The target is a stress-response A/B barrel domain-containing protein from Tremellomycetes.

Target sequence: MNPVTHIVSFKFNAKASADDQAGLYRALLNLKDACKKDGKPYILSAKGGRQISKEPFHHDMQIGFILEFASSEDLDYYCDHDEAHQAFIKEWAVPERGICDGVVVLDFEEGWKGA

Starting nanobody, numbered sequentially along the chain: QVQLVESGGGSVQAGGSLRLSCAASGNTSIIKTWGWFRQAPGKEREGVAALVPVYDLTYYADSVKGRFTVSLDNAKNTVYLQMNSLKPEDTALYYCAASPYNPWLGMGREELYNYWGQGTQVTVSA

All structures and binding effects described here are computed predictions, not laboratory measurements.

The first mutant carries Tyr55Val in the binder's CDR2, and predicted binding is much weaker than for the starting design. The tyrosine lies against Gln86, Ile89 and Lys90 on a target helix. Valine is probably too short to cover that surface, although this mutant cannot be placed reliably on the target, so its contacts are unknown. The starting design remains the current lead.

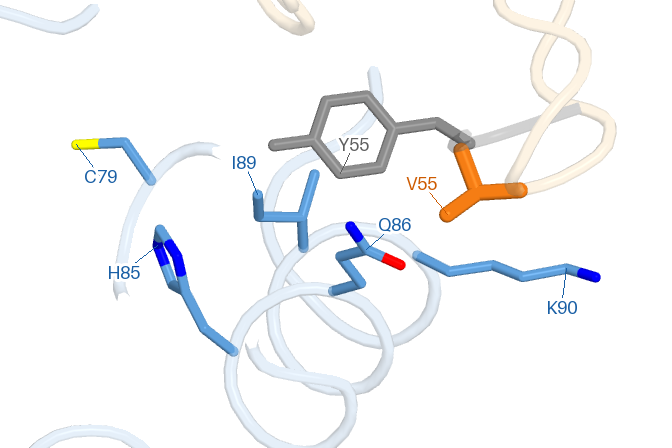
Tyr55Val is shown with the old side chain in gray, the new one in orange and target residues, including Gln86, Ile89 and Lys90, in blue. Throughout, dashed lines are the polar contacts of just the one model drawn; the description keeps to bonds found in a majority of the models.

With Asn102Lys in CDR3, the design ranks far lower. The asparagine only grazes the target's Cys79 and Asp80. A lysine near an aspartate might be expected to form a salt bridge, but no dependable binding arrangement emerges. One possible reading is that the site suits a compact amide better than a long, charged chain.

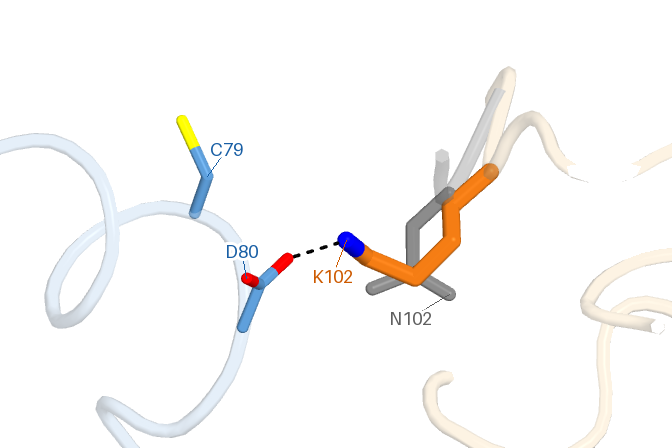
Asn102Lys is shown beside target Cys79 and Asp80.

Gly106Tyr, also in CDR3, greatly increases predicted affinity. Glycine has no lasting contact with the target, whereas tyrosine forms a hydrogen bond to the backbone of Val103 on a target strand. A rigid ring with a polar tip plausibly lets the loop reach a main-chain group that it could not use before. This mutant becomes the current lead.

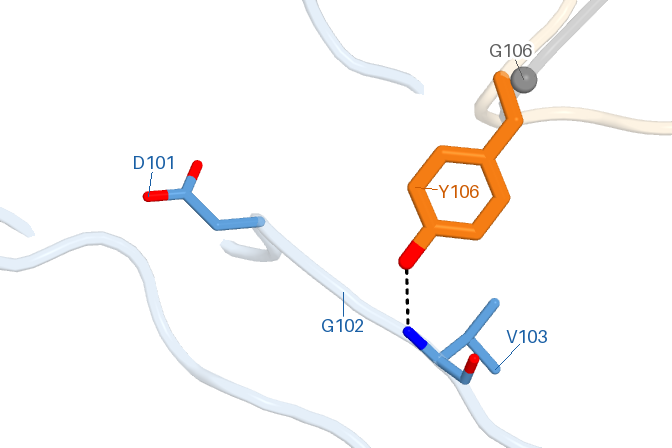
Gly106Tyr appears with target Asp101, Gly102 and Val103.

Adding Gly108Leu in CDR3 improves the modelled interface. Neither glycine nor leucine holds a contact with the target here, but the binder's Tyr59 and Met107 now settle against target Pro95. The benefit therefore seems indirect, perhaps because replacing a flexible glycine restricts the loop to shapes that present other side chains well. The change is carried forward.

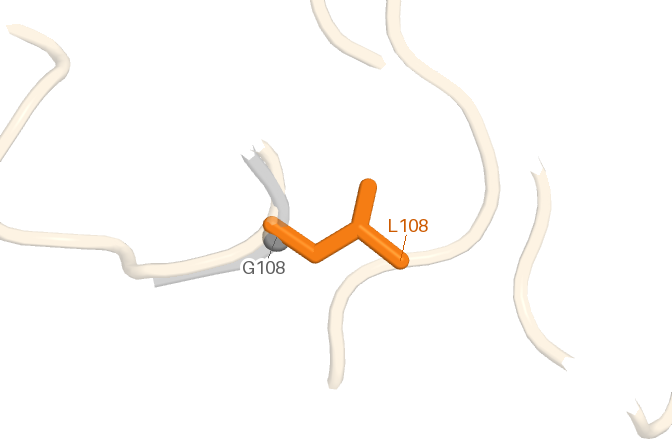
Gly108Leu is shown with no target residue near enough to draw.

The CDR3 mutant Leu105Ile ranks far below the current lead. Leucine rests on the target's Pro95, Gly102 and Val103. Isoleucine keeps Gly102 but trades the others for Ala93, Cys100 and Asp101, and its backbone forms a hydrogen bond with that of Ala93. Branching closer to the main chain may force the loop to sit differently, and the new contacts evidently do not compensate. Leucine stays.

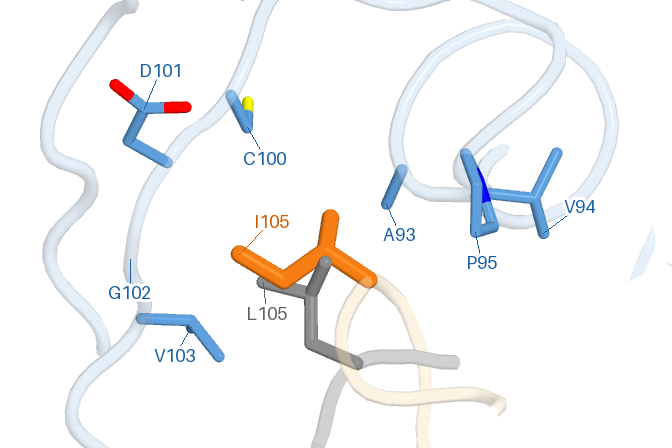
Leu105Ile is drawn among target residues including Ala93, Pro95, Cys100, Asp101, Gly102 and Val103.

Predicted binding is stronger with Pro103Leu in the binder's CDR3. Neither residue engages the target consistently, and the only difference elsewhere is that binder Leu105 leaves target Pro95, so the contacts do not explain the gain. Releasing proline's backbone constraint may help, but that is conjecture. The current lead now carries Pro103Leu, Gly106Tyr and Gly108Leu.

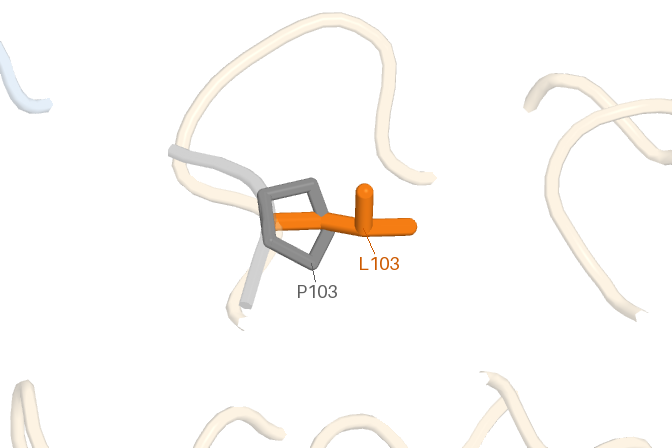
Pro103Leu is shown without target residues, as none lies close enough.

Back in CDR2, Tyr55Arg sharply decreases predicted affinity. Arginine gives up the tyrosine's packing against target Gln86, Ile89 and Lys90 for a hydrogen bond to the backbone of Cys79, and binder Val54 also loses its hold on target Gln86. Binder Asn102 gains a hydrogen bond to target Asp80, and binder Leu105 returns to target Pro95, but these seem poor compensation for uncovering the helix. The change is dropped.

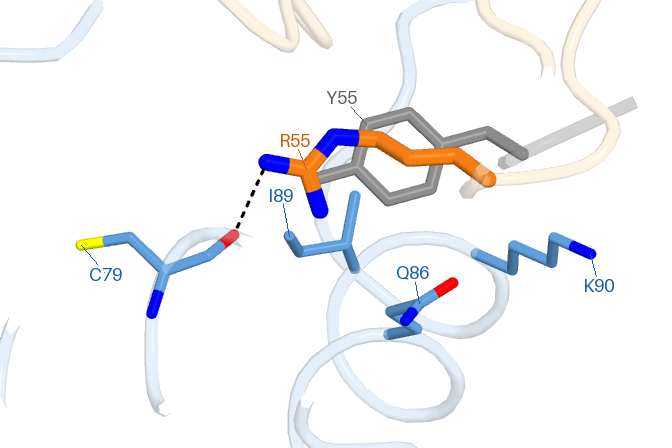
Tyr55Arg appears with target Cys79, Gln86, Ile89 and Lys90.

When Tyr106Gly restores the original CDR3 residue, the modelled interface deteriorates severely. In the current lead, the tyrosine lies over target Gly102 and Val103 and hydrogen-bonds to the Val103 backbone, and glycine keeps none of this. The reversal indicates that the tyrosine still matters after the neighbouring loop changes, and it is retained.

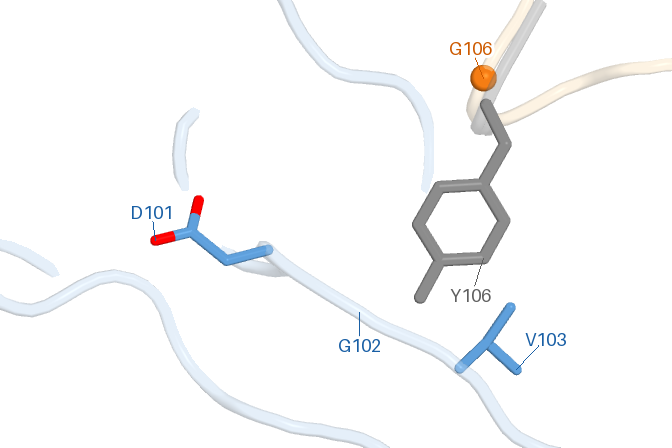
Tyr106Gly is shown next to target Asp101, Gly102 and Val103.

Asn102Thr in CDR3 ranks lower than the current lead. Where asparagine brushes the target's Cys79 and Asp80, threonine keeps only a faint contact with Asp80. Threonine is also small and polar, so this result and the lysine mutant together suggest that the amide's particular reach and geometry matter. Asparagine stays.

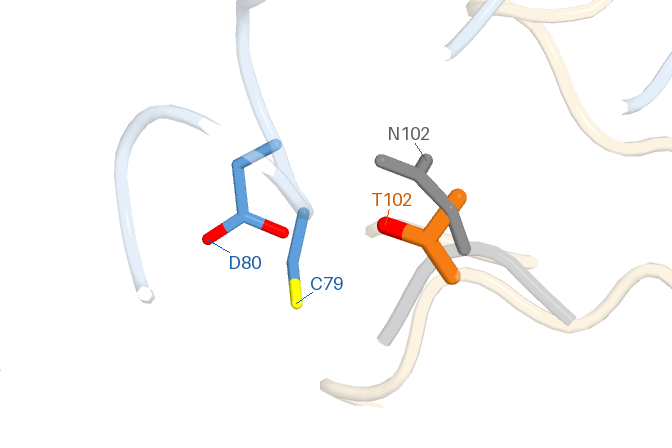
Asn102Thr is drawn with target Cys79 and Asp80.

The CDR2 change Tyr55Met weakens predicted binding. Methionine still lies against target Gln86, Ile89 and Lys90, and its backbone adds a hydrogen bond to Lys90. Elsewhere, binder Asn102 bonds to the backbone of target Cys79, and binder Leu105 regains target Pro95. Keeping the helix covered may be why the loss is smaller than with arginine, but the contacts alone do not explain why there is a loss. A flexible chain may fit less snugly than the ring. The current lead is unchanged.

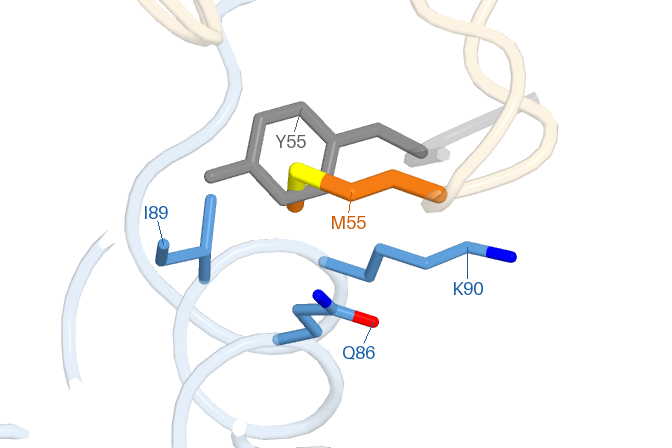
Tyr55Met is shown alongside target Gln86, Ile89 and Lys90.

With Tyr55Trp at the same position, predicted affinity decreases steeply. Tryptophan maintains contact with the target's Gln86 and Ile89 but loses Lys90. An aromatic ring is apparently not enough, and the broader indole may be unable to lie along the helix as tyrosine does. Tyrosine is kept.

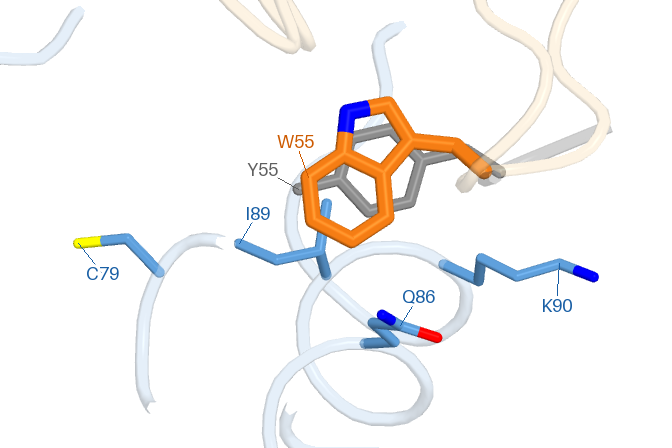
Tyr55Trp is drawn with target Cys79, Gln86, Ile89 and Lys90.

For Tyr106Gln in CDR3, predicted binding is weaker. Glutamine can form hydrogen bonds, yet it reproduces neither the tyrosine's bond to the backbone of target Val103 nor its packing on Gly102 and Val103. The ring probably both supplies surface and holds the polar group in place. The penalty is milder than with glycine, a difference the contacts leave unexplained, and the change is not kept.

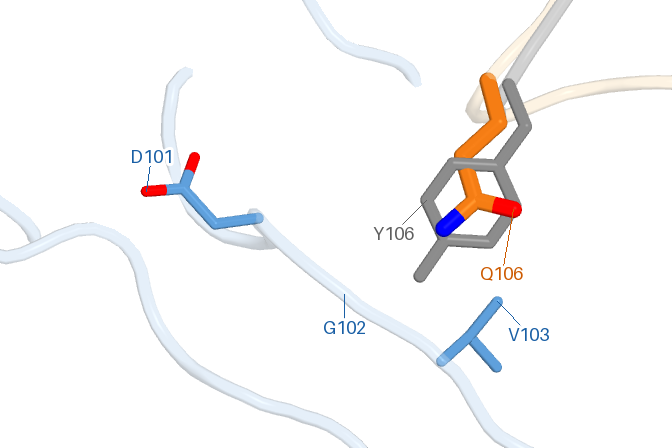
Tyr106Gln appears beside target Asp101, Gly102 and Val103.

The modelled interface deteriorates with Val54Pro in CDR2. Valine sits against target Gln86, which proline only skims. Proline also restricts the backbone and removes its amide hydrogen, which may hamper the loop's approach to the helix. Binder Leu105 recovers its contact with target Pro95, again without rescuing the mutant, and the current lead stands.

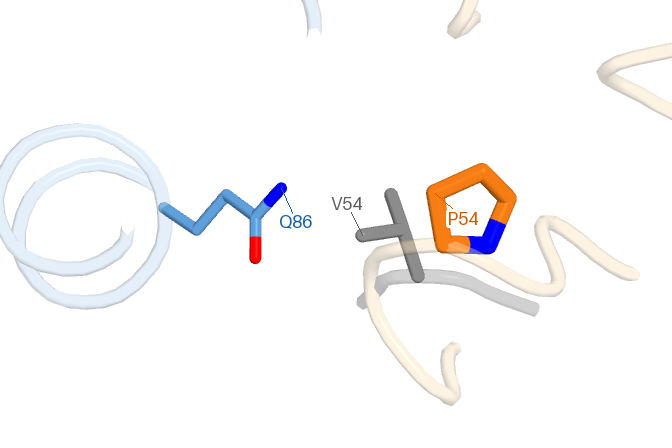
Val54Pro is shown with target Gln86.

Tyr106Pro in CDR3 ranks far lower. Proline makes no sustained contact, so the packing on target Gly102 and Val103 and the hydrogen bond to the Val103 backbone disappear. Neighbouring binder Leu105 picks up target Cys100 and Asp101, as isoleucine did at that position, which hints at an unfavourable shift of the loop. Tyrosine remains in place.

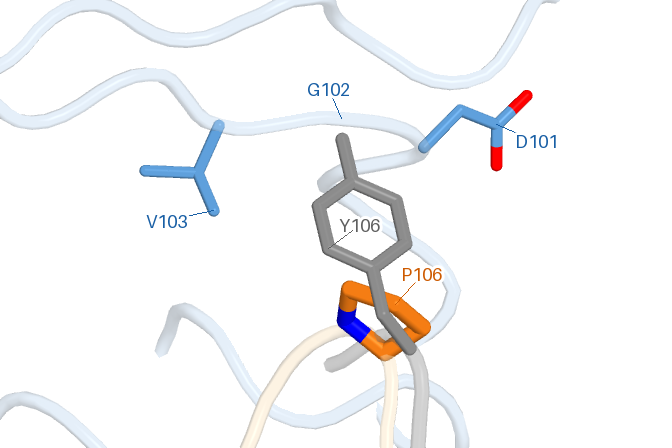
Tyr106Pro is drawn next to target Asp101, Gly102 and Val103.

Val54Asn in CDR2 leaves predicted affinity essentially unchanged. Valine's packing against target Gln86 gives way to a hydrogen bond from the binder's backbone to the same residue. Binder Tyr55 gains hydrogen bonds to target His85 and the Cys79 backbone but no longer rests on Lys90, while binder Asn102 also bonds to the Cys79 backbone. The polar gains seem to roughly balance the lost packing, and the change is not adopted.

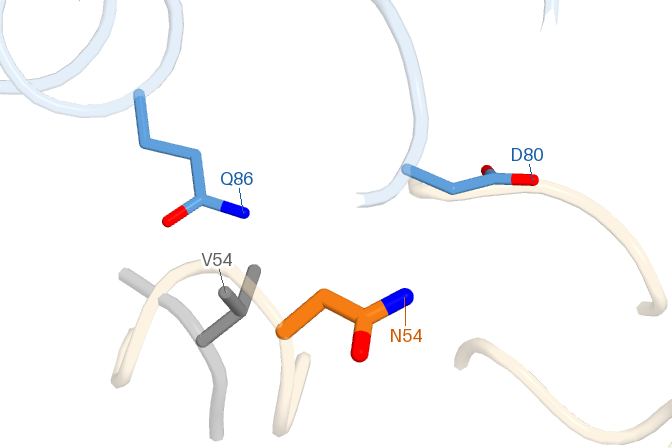
Val54Asn appears with target Asp80 and Gln86.

Val54His, at the same site, increases predicted affinity. Histidine preserves the packing against target Gln86, extends it to Asp80 and adds a hydrogen bond from its own backbone to Gln86. Binder Asn102 also forms a hydrogen bond to target Asp80. A flat, polar ring plausibly suits this polar patch, allowing hydrogen bonds without the loss of packing seen with asparagine. This mutant becomes the current lead.

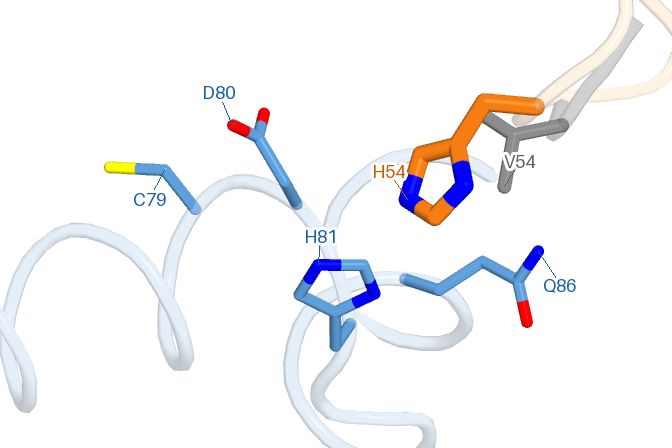
Val54His is shown among target Cys79, Asp80, His81 and Gln86.

With Met107Trp in CDR3, predicted binding is much weaker. Methionine leans on target Pro95, whereas tryptophan finds no stable partner. Binder Trp104 also loses target Phe10, and binder Tyr106 loses target Gly102, suggesting that the bulky ring disturbs the surrounding loop. New hydrogen bonds from binder His54 to the target's Asp80 backbone and from the binder's Tyr55 backbone to target Lys90 do not offset this, nor does the return of binder Leu105 to target Pro95. Methionine stays.

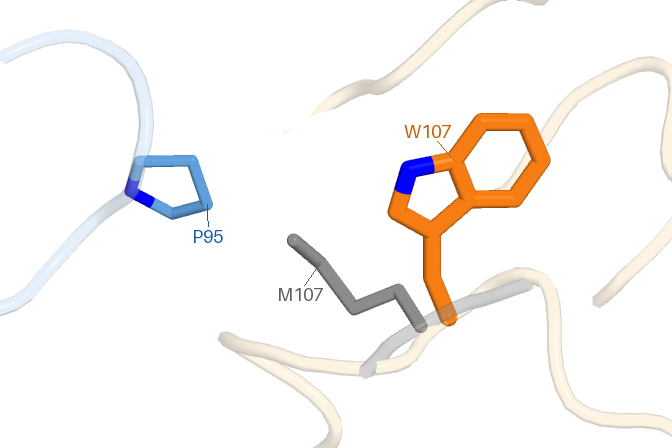
Met107Trp is drawn beside target Pro95.

The best design overall combines Val54His, Pro103Leu, Gly106Tyr and Gly108Leu. It ranks far higher than the starting nanobody, and its interface is predicted with confidence.

Final sequence: QVQLVESGGGSVQAGGSLRLSCAASGNTSIIKTWGWFRQAPGKEREGVAALVPHYDLTYYADSVKGRFTVSLDNAKNTVYLQMNSLKPEDTALYYCAASPYNLWLYMLREELYNYWGQGTQVTVSA

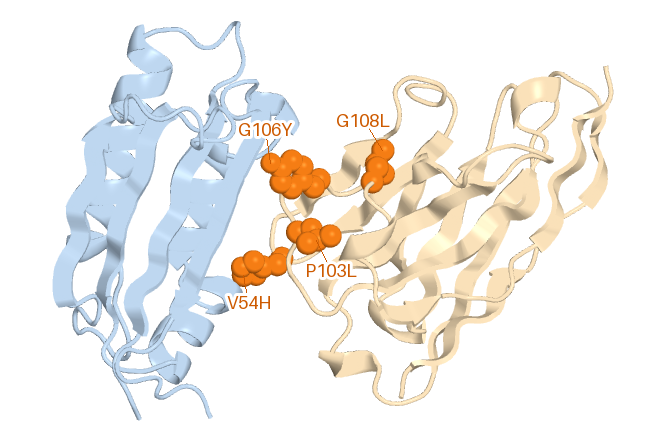
The whole final complex is shown with the target in pale blue, the binder in pale orange and the side chains that differ from the start as orange spheres.

On the target's helical surface, the predictions favour a binder with tyrosine at position 55, lying across target Gln86, Ile89 and Lys90. Methionine ranks lower there, and valine, arginine and tryptophan far lower. At binder position 54 they favour histidine, a polar ring that packs against target Asp80 and Gln86, and at position 102 the compact amide of asparagine, bonded to target Asp80. Salt bridges from binder Lys32 to target Asp80 and from binder Asp56 to target Lys90 complete this region in the model, although no mutant tests them.

On the target's strands and around Pro95, the predictions favour closely fitted nonpolar and aromatic side chains. Binder Tyr106, the source of the largest single gain, covers target Gly102 and Val103 and bonds to the Val103 backbone. Binder Leu105 shares that strand, and the slender, flexible Met107 meets target Pro95. Binder Trp104 lies against target Phe10, Ile89, Ala93 and Val103, while binder Leu57 and Tyr59 cover target Val94 and Pro95 respectively, though these positions are untested. Leucine is preferred to the original residues at binder positions 103 and 108, probably through its effect on loop shape.

The predictions argue against replacing the binder's Tyr55 or Tyr106, and against proline at position 54, lysine or threonine at 102, isoleucine at 105 and tryptophan at 107. They also give little reward for a new hydrogen bond gained at the cost of established packing, and favour polar contacts that leave the helix and strand covered.